Scientist: The target is a DUF2119 domain-containing protein from Methanosarcinales, possibly just one domain of it: MFFKDFGSKVPSRLFVAGVHGNEEAATMPILELLAKDIKIISGRLILVSLSSADPYISTLDKAYYGSINGMKLLELVREYRPTIYLEVHSYEIRNHAKLIDPERKSKIGVPPFTELEEKILIGSVSPFIRTTEFNREDLCFTLELPIPHSEKALQVALDILRVIALSSSRNEIIGKLRIKYPEQISEAERNFYEFFNENTDVSFF

The starting binder is a nanobody, numbered sequentially along its chain: QVQLQESGGGLVQPGGSLRLSCAASGTTLGSNSLGWYRQAPGKERELVASISNRGSTKYAESVEGRFTISRDNVKNTLYLQMNSLKPEDTAMYYCRDFTDNSWGQGTQVTVSS

Computed backbone of the complex, before any changes:
């Protein structure tokens, strides 16, 4: 299991690759590249690539969290209690249209991903882990890397990871990303607000 | 200093095969995360195949079933076996070591009748 631990104390940041066993080869390289030259000045950054070869189960299916990778993921979240949590996933480029479909919520029950540069997609994490393991103020991101990816796409993904790794809060991260991606971040925030206010007991009260 | 050198490119007819090699110095490839990228004229360099430090592999859909990434720890060399080659496989092919963040210089593959 790939594992790197930088810095100490708060905020605690956890980035996870290889969430599905068939994604390790596509997603672990991003964390390796980040680890090579990242300099953590404050807080803690933990980088992990999960390594089980379990059959694919979507994180939208609760059965995922009973798999070897799913149980390890929960163990890591509970051990490190991150307030900044990111999953790196990969997606087959033929599925791009489905992932960004504005009607995705009505078709499969979760919001569309938001496209940034080079077909990099961002969104929240599964409703199960988001609502059971995290507070409203915690940042929970999924970054989807296309397969095949261009070197440019990989660099875009690394730049986003660096912004998140060097920030201390959800609000700081969202603010920095909005400077570069104002419309896309507004779309992502709207999708998150609509979904979680409709479907969870999580409240801004 | 890490150095990667590709070889094995060339001109081949559609349906033919080539094996690309990437020899390394200044690093040991056996436990590294590695990949092959390609760049066709006028296009961006894109990942074709990757192999993790544990040996798991991922392929672009356009080459899956036709290409095989592998490594030989004794020779410290990464390979790309390319079978059933098509004109759209024509590109400069580069090896990359993700663990050391290093690139080879590239080898040309041309598939034409």
């Amino acid at each position: 299991m790939f594992f790197k631990d930088f810095g100490s104390k708060v905020p605690s940041r956890l980035f996870v690759a290889g969430v599905h066993g068939n994604e390790e080869a596509a997603t672990m390289p991003i964390l390796e590249l980040l680890a090579k030259d990242i300099k953590i000045i404050s807080g803690r950054l933990i980088l992990v690539s999960l390594s089980s070869a379990d059959p694919y189960i979507s994180t939208l299916d609760k059965a995922y969290y009973g798999s070897i990778n799913g149980m390890k993921l929960l163990e890591l979240v509970r051990e490190y209690r991150p307030t900044i949590y990111l999953e790196v996933h990969s997606y087959e480029i033929r599925n791009h249209a489905k992932l960004i479909d504005p009607e995705r919520k009505s078709k499969i029950g979760v919001p569309p991903f938001t496209e940034l540069e080079e077909k990099i997609l961002i969104g929240s994490v599964s409703p199960f882990i988001r609502t059971t393991e995290f507070n409203r103020e915690d940042l929970c991101f999924t970054l989807e890397l296309p397969i095949p990816h261009s070197e440019k796409a990989l660099q875009v993904a690394l730049d986003i990871l660096r912004v998140i790794a060097l920030s201390s809060s959800r609000n700081e991260i969202i603010g920095k990303l909005r400077i570069k991606y104002p419309e896309q971040i507004s779309e992502a925030e709207r999708n998150f607000y609509e979904f979680f206010n409709e479907n969870t007991d999580v409240s801004f009260f | 200093q890490v150095q990667l050198q590709e070889s094995g490119g060339g001109l081949v007819q559609p349906g033919g095969s080539l094996r690309l090699s990437c020899a390394a110095s200044g690093t040991t490839l056996g436990s590294n995360s590695l990949g092959w990228y390609r760049q066709a004229p006028g296009k961006e360099r894109e990942l074709v195949a990757s192999i993790s430090n544990r040996g798991s592999t991922k392929y672009a859909e356009s080459v899956e079933g036709r290409f095989t990434i592998s490594r030989d720890n004794v020779k410290n060399t990464l390979y790309l076996q390319m079978n059933s080659l098509k004109p759209e496989d024509t590109a400069m092919y580069y090896c990359r070591d993700f663990t050391d963040n290093s690139w080879g210089q590239g080898t040309q593959v041309t598939v034409s009748s």

How does it sit?

Colleague: Every structure and outcome here is computed, and no binding has been measured. The nanobody uses both its CDR loops and its framework. CDR2 meets the target's helical Glu24 and Ala25, while Ser33 in CDR1 and Thr99 in CDR3 hydrogen-bond to target Glu32. Beside them, the binder's Phe98 rests on target Pro29 and Leu33.

In the framework, Tyr37, Arg45 and Leu47 hold the target's His149 and Glu151, partly through backbone hydrogen bonds. The binder's Lys58 and Glu61 form salt bridges with target Glu92 and Arg94, respectively.

Scientist: What does T57F do in the first round?

Colleague: It scores far below the starting design, our baseline. The binder's Thr57, in CDR2, only grazes target Ala25, yet with phenylalanine no reliable pose emerges. That faint contact doesn't explain so large a drop.

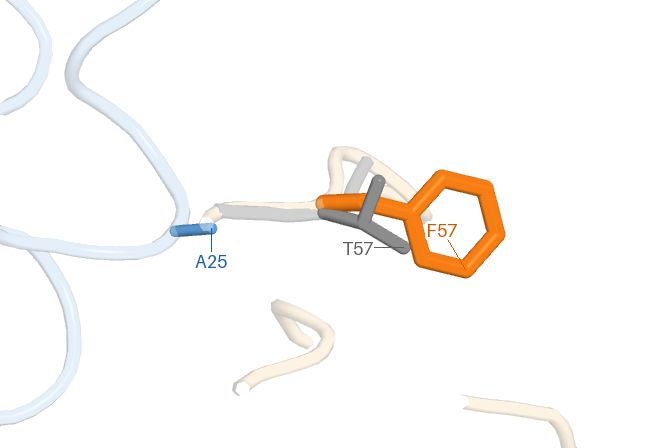
T57F laid onto the earlier pose near target Ala25, with the old side chain gray, the new one orange and target residues blue. Throughout, dashed lines are the polar contacts of just the one model drawn; the description keeps to bonds found in a majority of the models.

Scientist: And N101M, in CDR3?

Colleague: It is predicted to be very harmful. The binder's Asn101 lies against target Leu33, and with methionine the complex cannot be placed with confidence. A greasy side chain might seem a good partner for leucine, but this one may be too long or lack a useful polar group.

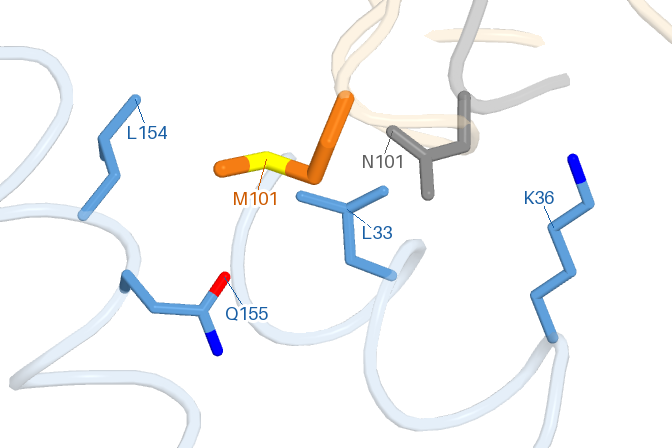
N101M with target Leu33, Lys36, Leu154 and Gln155.

Scientist: What about Y59F?

Colleague: Predicted affinity is essentially unchanged. Either ring at this CDR2 position only brushes target Ile147, so the hydroxyl appears dispensable. The binder's Glu44 stops packing against target Ser150, at no evident cost. The baseline keeps tyrosine.

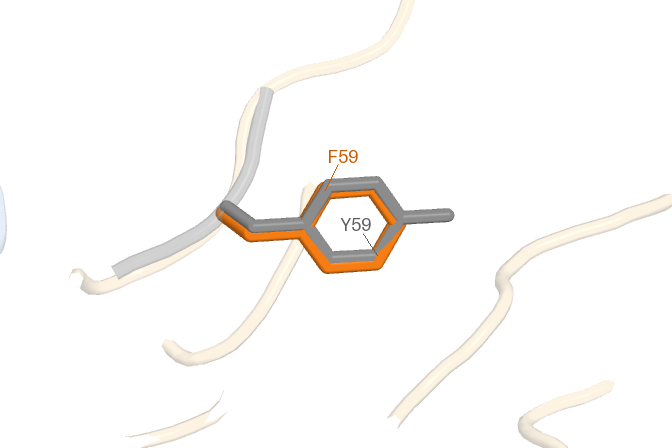
Y59F, with no target residue close enough to be drawn.

Scientist: How does S50D fare?

Colleague: It is predicted to diminish binding sharply. The binder's Ser50, in CDR2, hydrogen-bonds to the backbone of target Ala25, and aspartate leaves no trustworthy pose. The nearby target Ala25, Ala26 and Pro29 have nonpolar side chains, so a charge there probably gives up water without finding a partner.

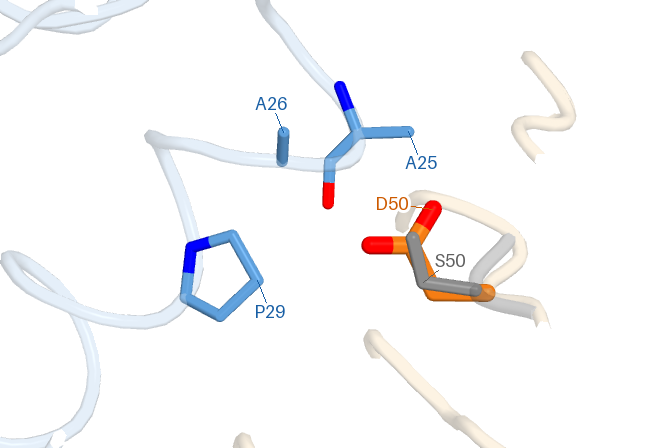
S50D laid onto the earlier pose, with target Ala25, Ala26 and Pro29.

Scientist: What happens with T99R?

Colleague: Predicted affinity decreases steeply. The binder's Thr99 hydrogen-bonds to target Glu32, and although arginine could in principle pair with that acid, no dependable pose forms. Its bulk may not fit, or its charge may be unwelcome near target Lys36.

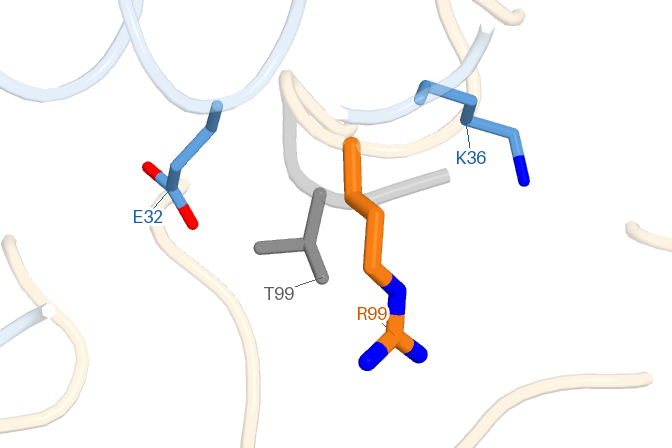
T99R laid onto the earlier pose, with target Glu32 and Lys36.

Scientist: And T99S?

Colleague: That scores far above the baseline and replaces it. Serine keeps the hydrogen bond to target Glu32 while shedding a methyl group. The binder's Ser33 adds a backbone hydrogen bond to the same glutamate, and its Lys58 now leans on target Ala26. The salt bridge to target Glu151 passes from the binder's Arg96 to Arg45. My inference is that a smaller hydroxyl side chain lets the loops settle better against the helix.

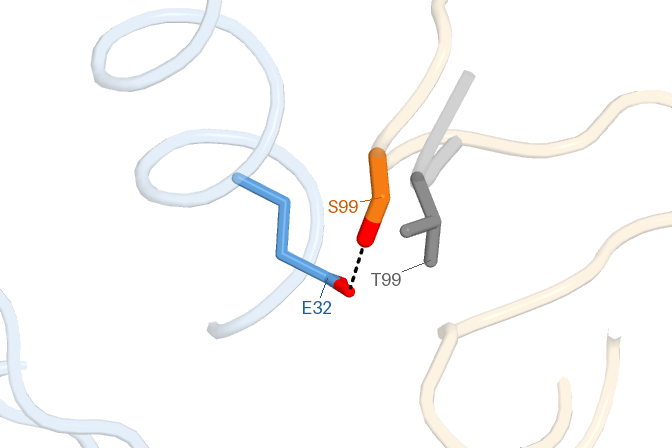
T99S beside target Glu32.

Scientist: What does T57F do with Ser99 in place?

Colleague: It scores below the new baseline, though this time a pose holds. Like threonine, phenylalanine hardly reaches target Ala25. The salt bridge to target Glu151 reverts from the binder's Arg45 to Arg96, and its Trp103 no longer rests on that glutamate. In both backgrounds the cost may be indirect, perhaps because threonine better supports the shape of CDR2.

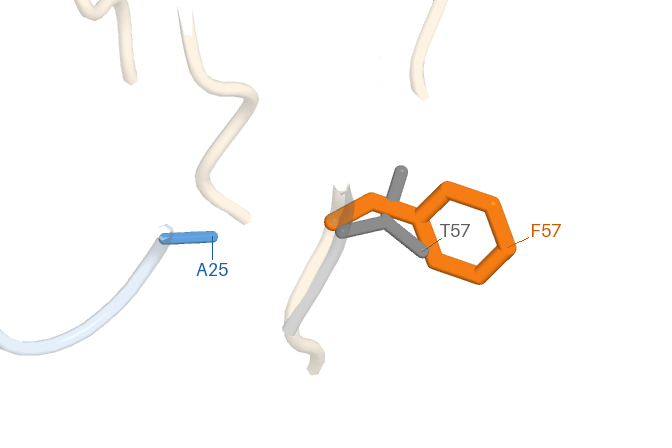
T57F beside target Ala25.

Scientist: How about S50I?

Colleague: It is predicted to boost binding, so the baseline now carries T99S+S50I. The binder gives up serine's hydrogen bond to the backbone of target Ala25, and isoleucine packs against both Ala25 and Pro29 instead. Together with the aspartate result, this suggests a patch where nonpolar contact is worth more than a polar bond.

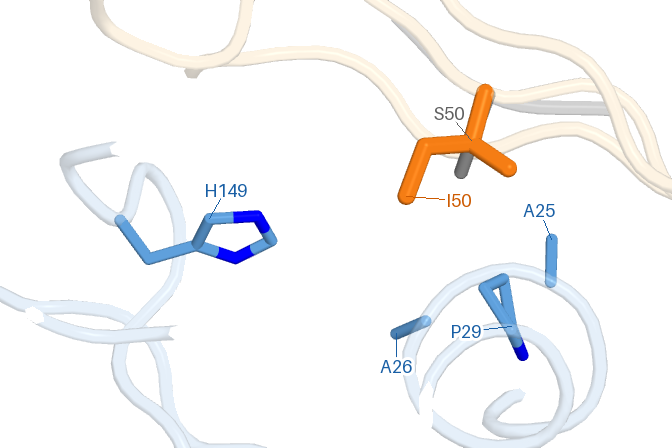
S50I with target Ala25, Ala26, Pro29 and His149.

Scientist: What comes of S33G, in CDR1?

Colleague: A large decrease in predicted affinity. In the baseline, the binder's Ser33 sits against target Pro29 and hydrogen-bonds to Glu32 through both side chain and backbone. With glycine the pose becomes uncertain. Removing the hydroxyl and loosening the backbone could both contribute.

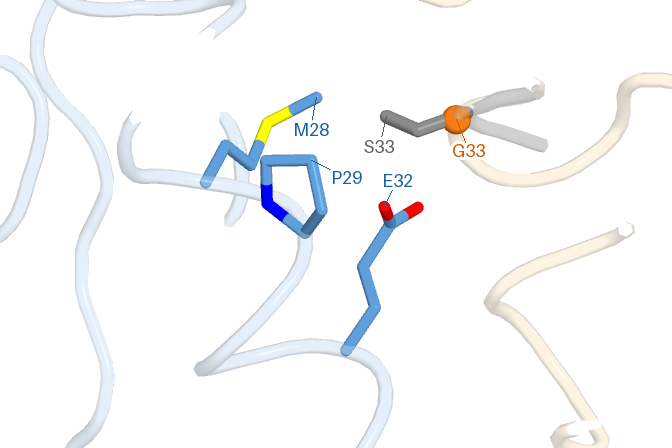
S33G laid onto the earlier pose, with target Met28, Pro29 and Glu32.

Scientist: And R54K, in CDR2?

Colleague: It is predicted to be harmless but no help, so arginine stays. The binder's Arg54 forms a salt bridge with target Glu24, whereas lysine hydrogen-bonds to target Ser51. Either the new bond compensates or the bridge contributes little.

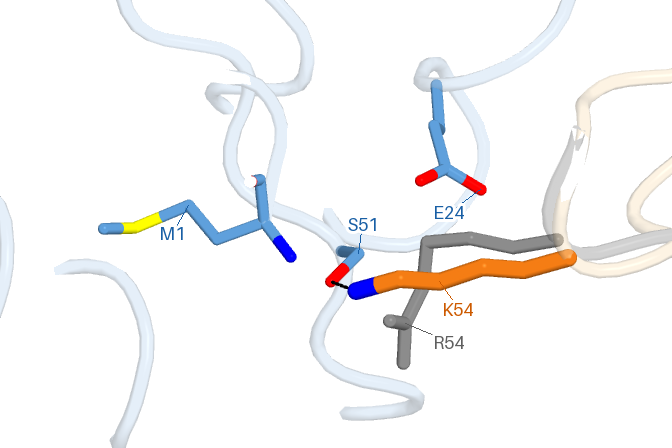
R54K with target Met1, Glu24 and Ser51.

Scientist: Where does N101V land?

Colleague: Below the baseline. Valine makes only glancing contact with target Leu33, where asparagine packs, and the binder's Ser99 loses its hydrogen bond to target Glu32. New contacts from the binder's Glu61 to target Arg94 and from its Trp103 to target Glu151 don't make up the difference. Since methionine also does poorly, asparagine's shape or polarity may help arrange CDR3.

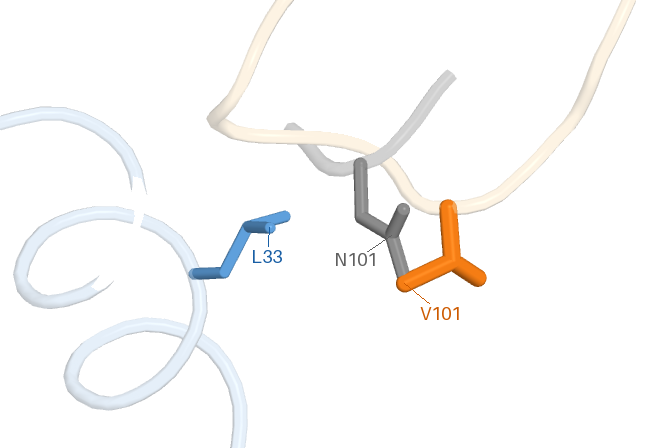
N101V beside target Leu33.

Scientist: What does S56I do?

Colleague: It scores about level with the baseline and isn't kept. This CDR2 position trades serine's hydrogen bond to target Glu24 for isoleucine packing on target Ala25, apparently an even exchange.

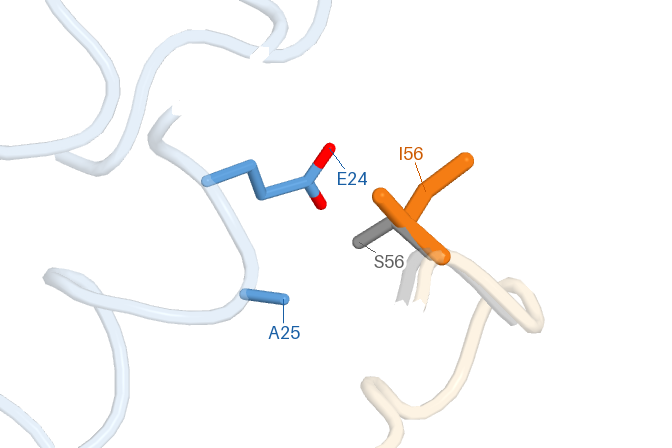
S56I with target Glu24 and Ala25.

Scientist: And F98S, in CDR3?

Colleague: That is predicted to be severely harmful. The binder's Phe98 covers target Pro29 and Leu33, while serine ends up just skimming target Tyr65 and Gly66, which points to a different pose. The binder's Tyr37 also loses its hold on target His149, and its Arg45 stops packing on target Glu151. The ring seems to be a hydrophobic anchor that positions the rest of the nanobody.

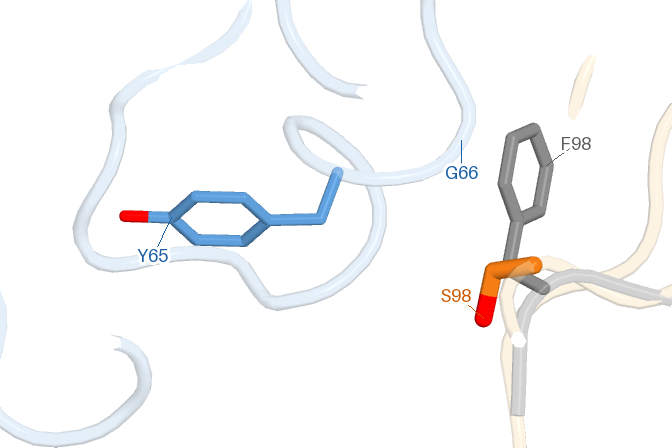
F98S with the old binder laid onto the new pose, showing target Tyr65 and Gly66.

Scientist: What about S56T?

Colleague: Predicted affinity holds steady, and the baseline stands. Threonine's hydroxyl preserves the hydrogen bond to target Glu24. The binder's Arg45 loses its packing on target Glu151 without a noticeable penalty.

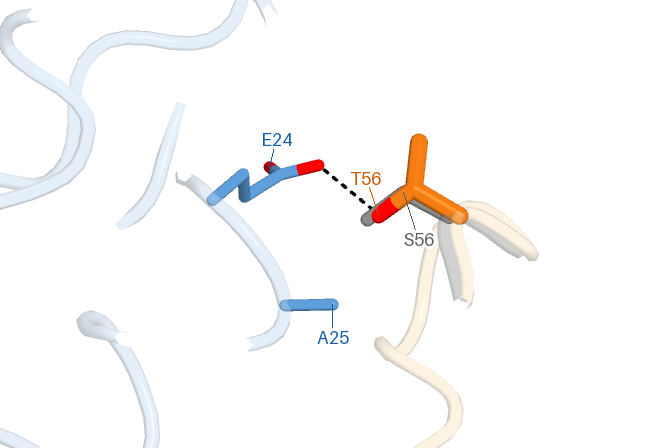
S56T with target Glu24 and Ala25.

Scientist: And S56R?

Colleague: It is predicted to be neutral, so serine remains. Arginine replaces the hydrogen bond to target Glu24 with a salt bridge, bonds to the backbone of target Ser51 and lies against target Ala53. These extra contacts may only offset the cost of ordering a long, flexible side chain.

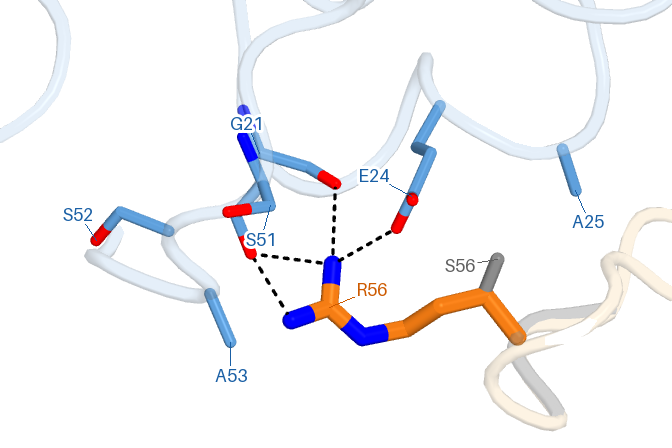
S56R with target Glu24, Ala25, Ser51 and Ala53.

Scientist: How does D100W fare?

Colleague: It is predicted to diminish binding. At this CDR3 position, both aspartate and tryptophan scarcely meet target Lys36. The binder's Asn32 and Phe98 gain packing on target Glu32, but its Ser99 loses the hydrogen bond to that residue, as it does with N101V. The big ring may disturb the loop, and losing a negative charge near the lysine could also matter.

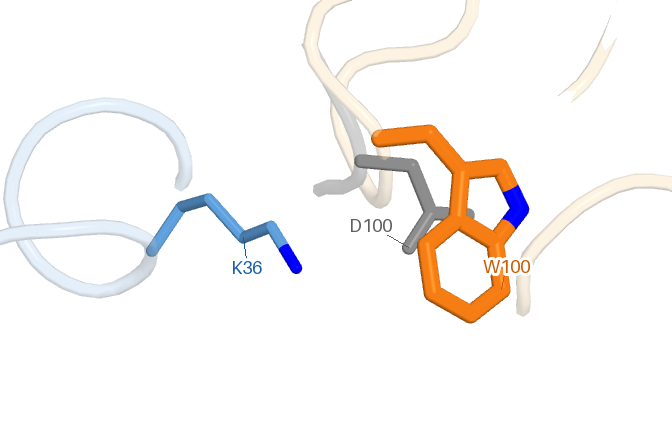
D100W beside target Lys36.

Scientist: Which design comes out best overall?

Colleague: The one with T99S+S50I, which scores far above the start and has a confidently predicted interface: QVQLQESGGGLVQPGGSLRLSCAASGTTLGSNSLGWYRQAPGKERELVAIISNRGSTKYAESVEGRFTISRDNVKNTLYLQMNSLKPEDTAMYYCRDFSDNSWGQGTQVTVSS

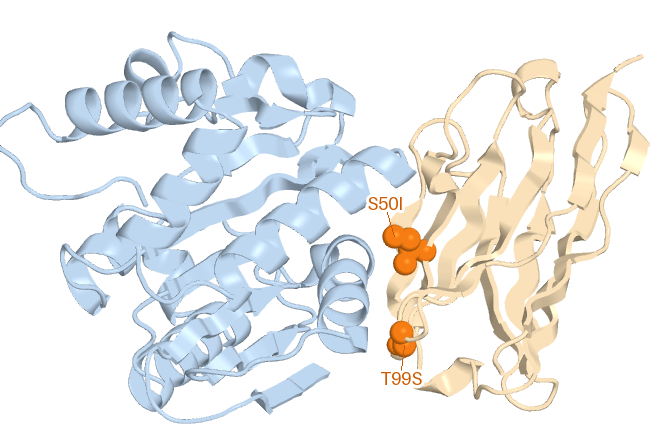
The whole final complex, with the target pale blue, the binder pale orange and the side chains changed by T99S+S50I as orange spheres.

Scientist: So what does this target want from a binder?

Colleague: The predictions favor a close fit along the target's helical surface from Ala25 to Leu33. On the binder, that means nonpolar isoleucine at 50 against target Ala25 and Pro29, the Phe98 ring over target Pro29 and Leu33, and small hydroxyl side chains at 33 and 99 for target Glu32. They also favor keeping the binder's Thr57, Asp100 and Asn101.

The binder's positions 54, 56 and 59 tolerate the changes tried but gain nothing from them. Its Tyr37, Arg45 and Leu47 hold target His149 and Glu151 in the final model, and its Lys58 and Glu61 supply salt bridges, though no round tests these directly.

In the binder, the predictions argue against a negative charge at 50, arginine at 99, large aromatics at 57 or 100, nonpolar replacements at 101, and trimming away the side chain at 33 or the ring at 98.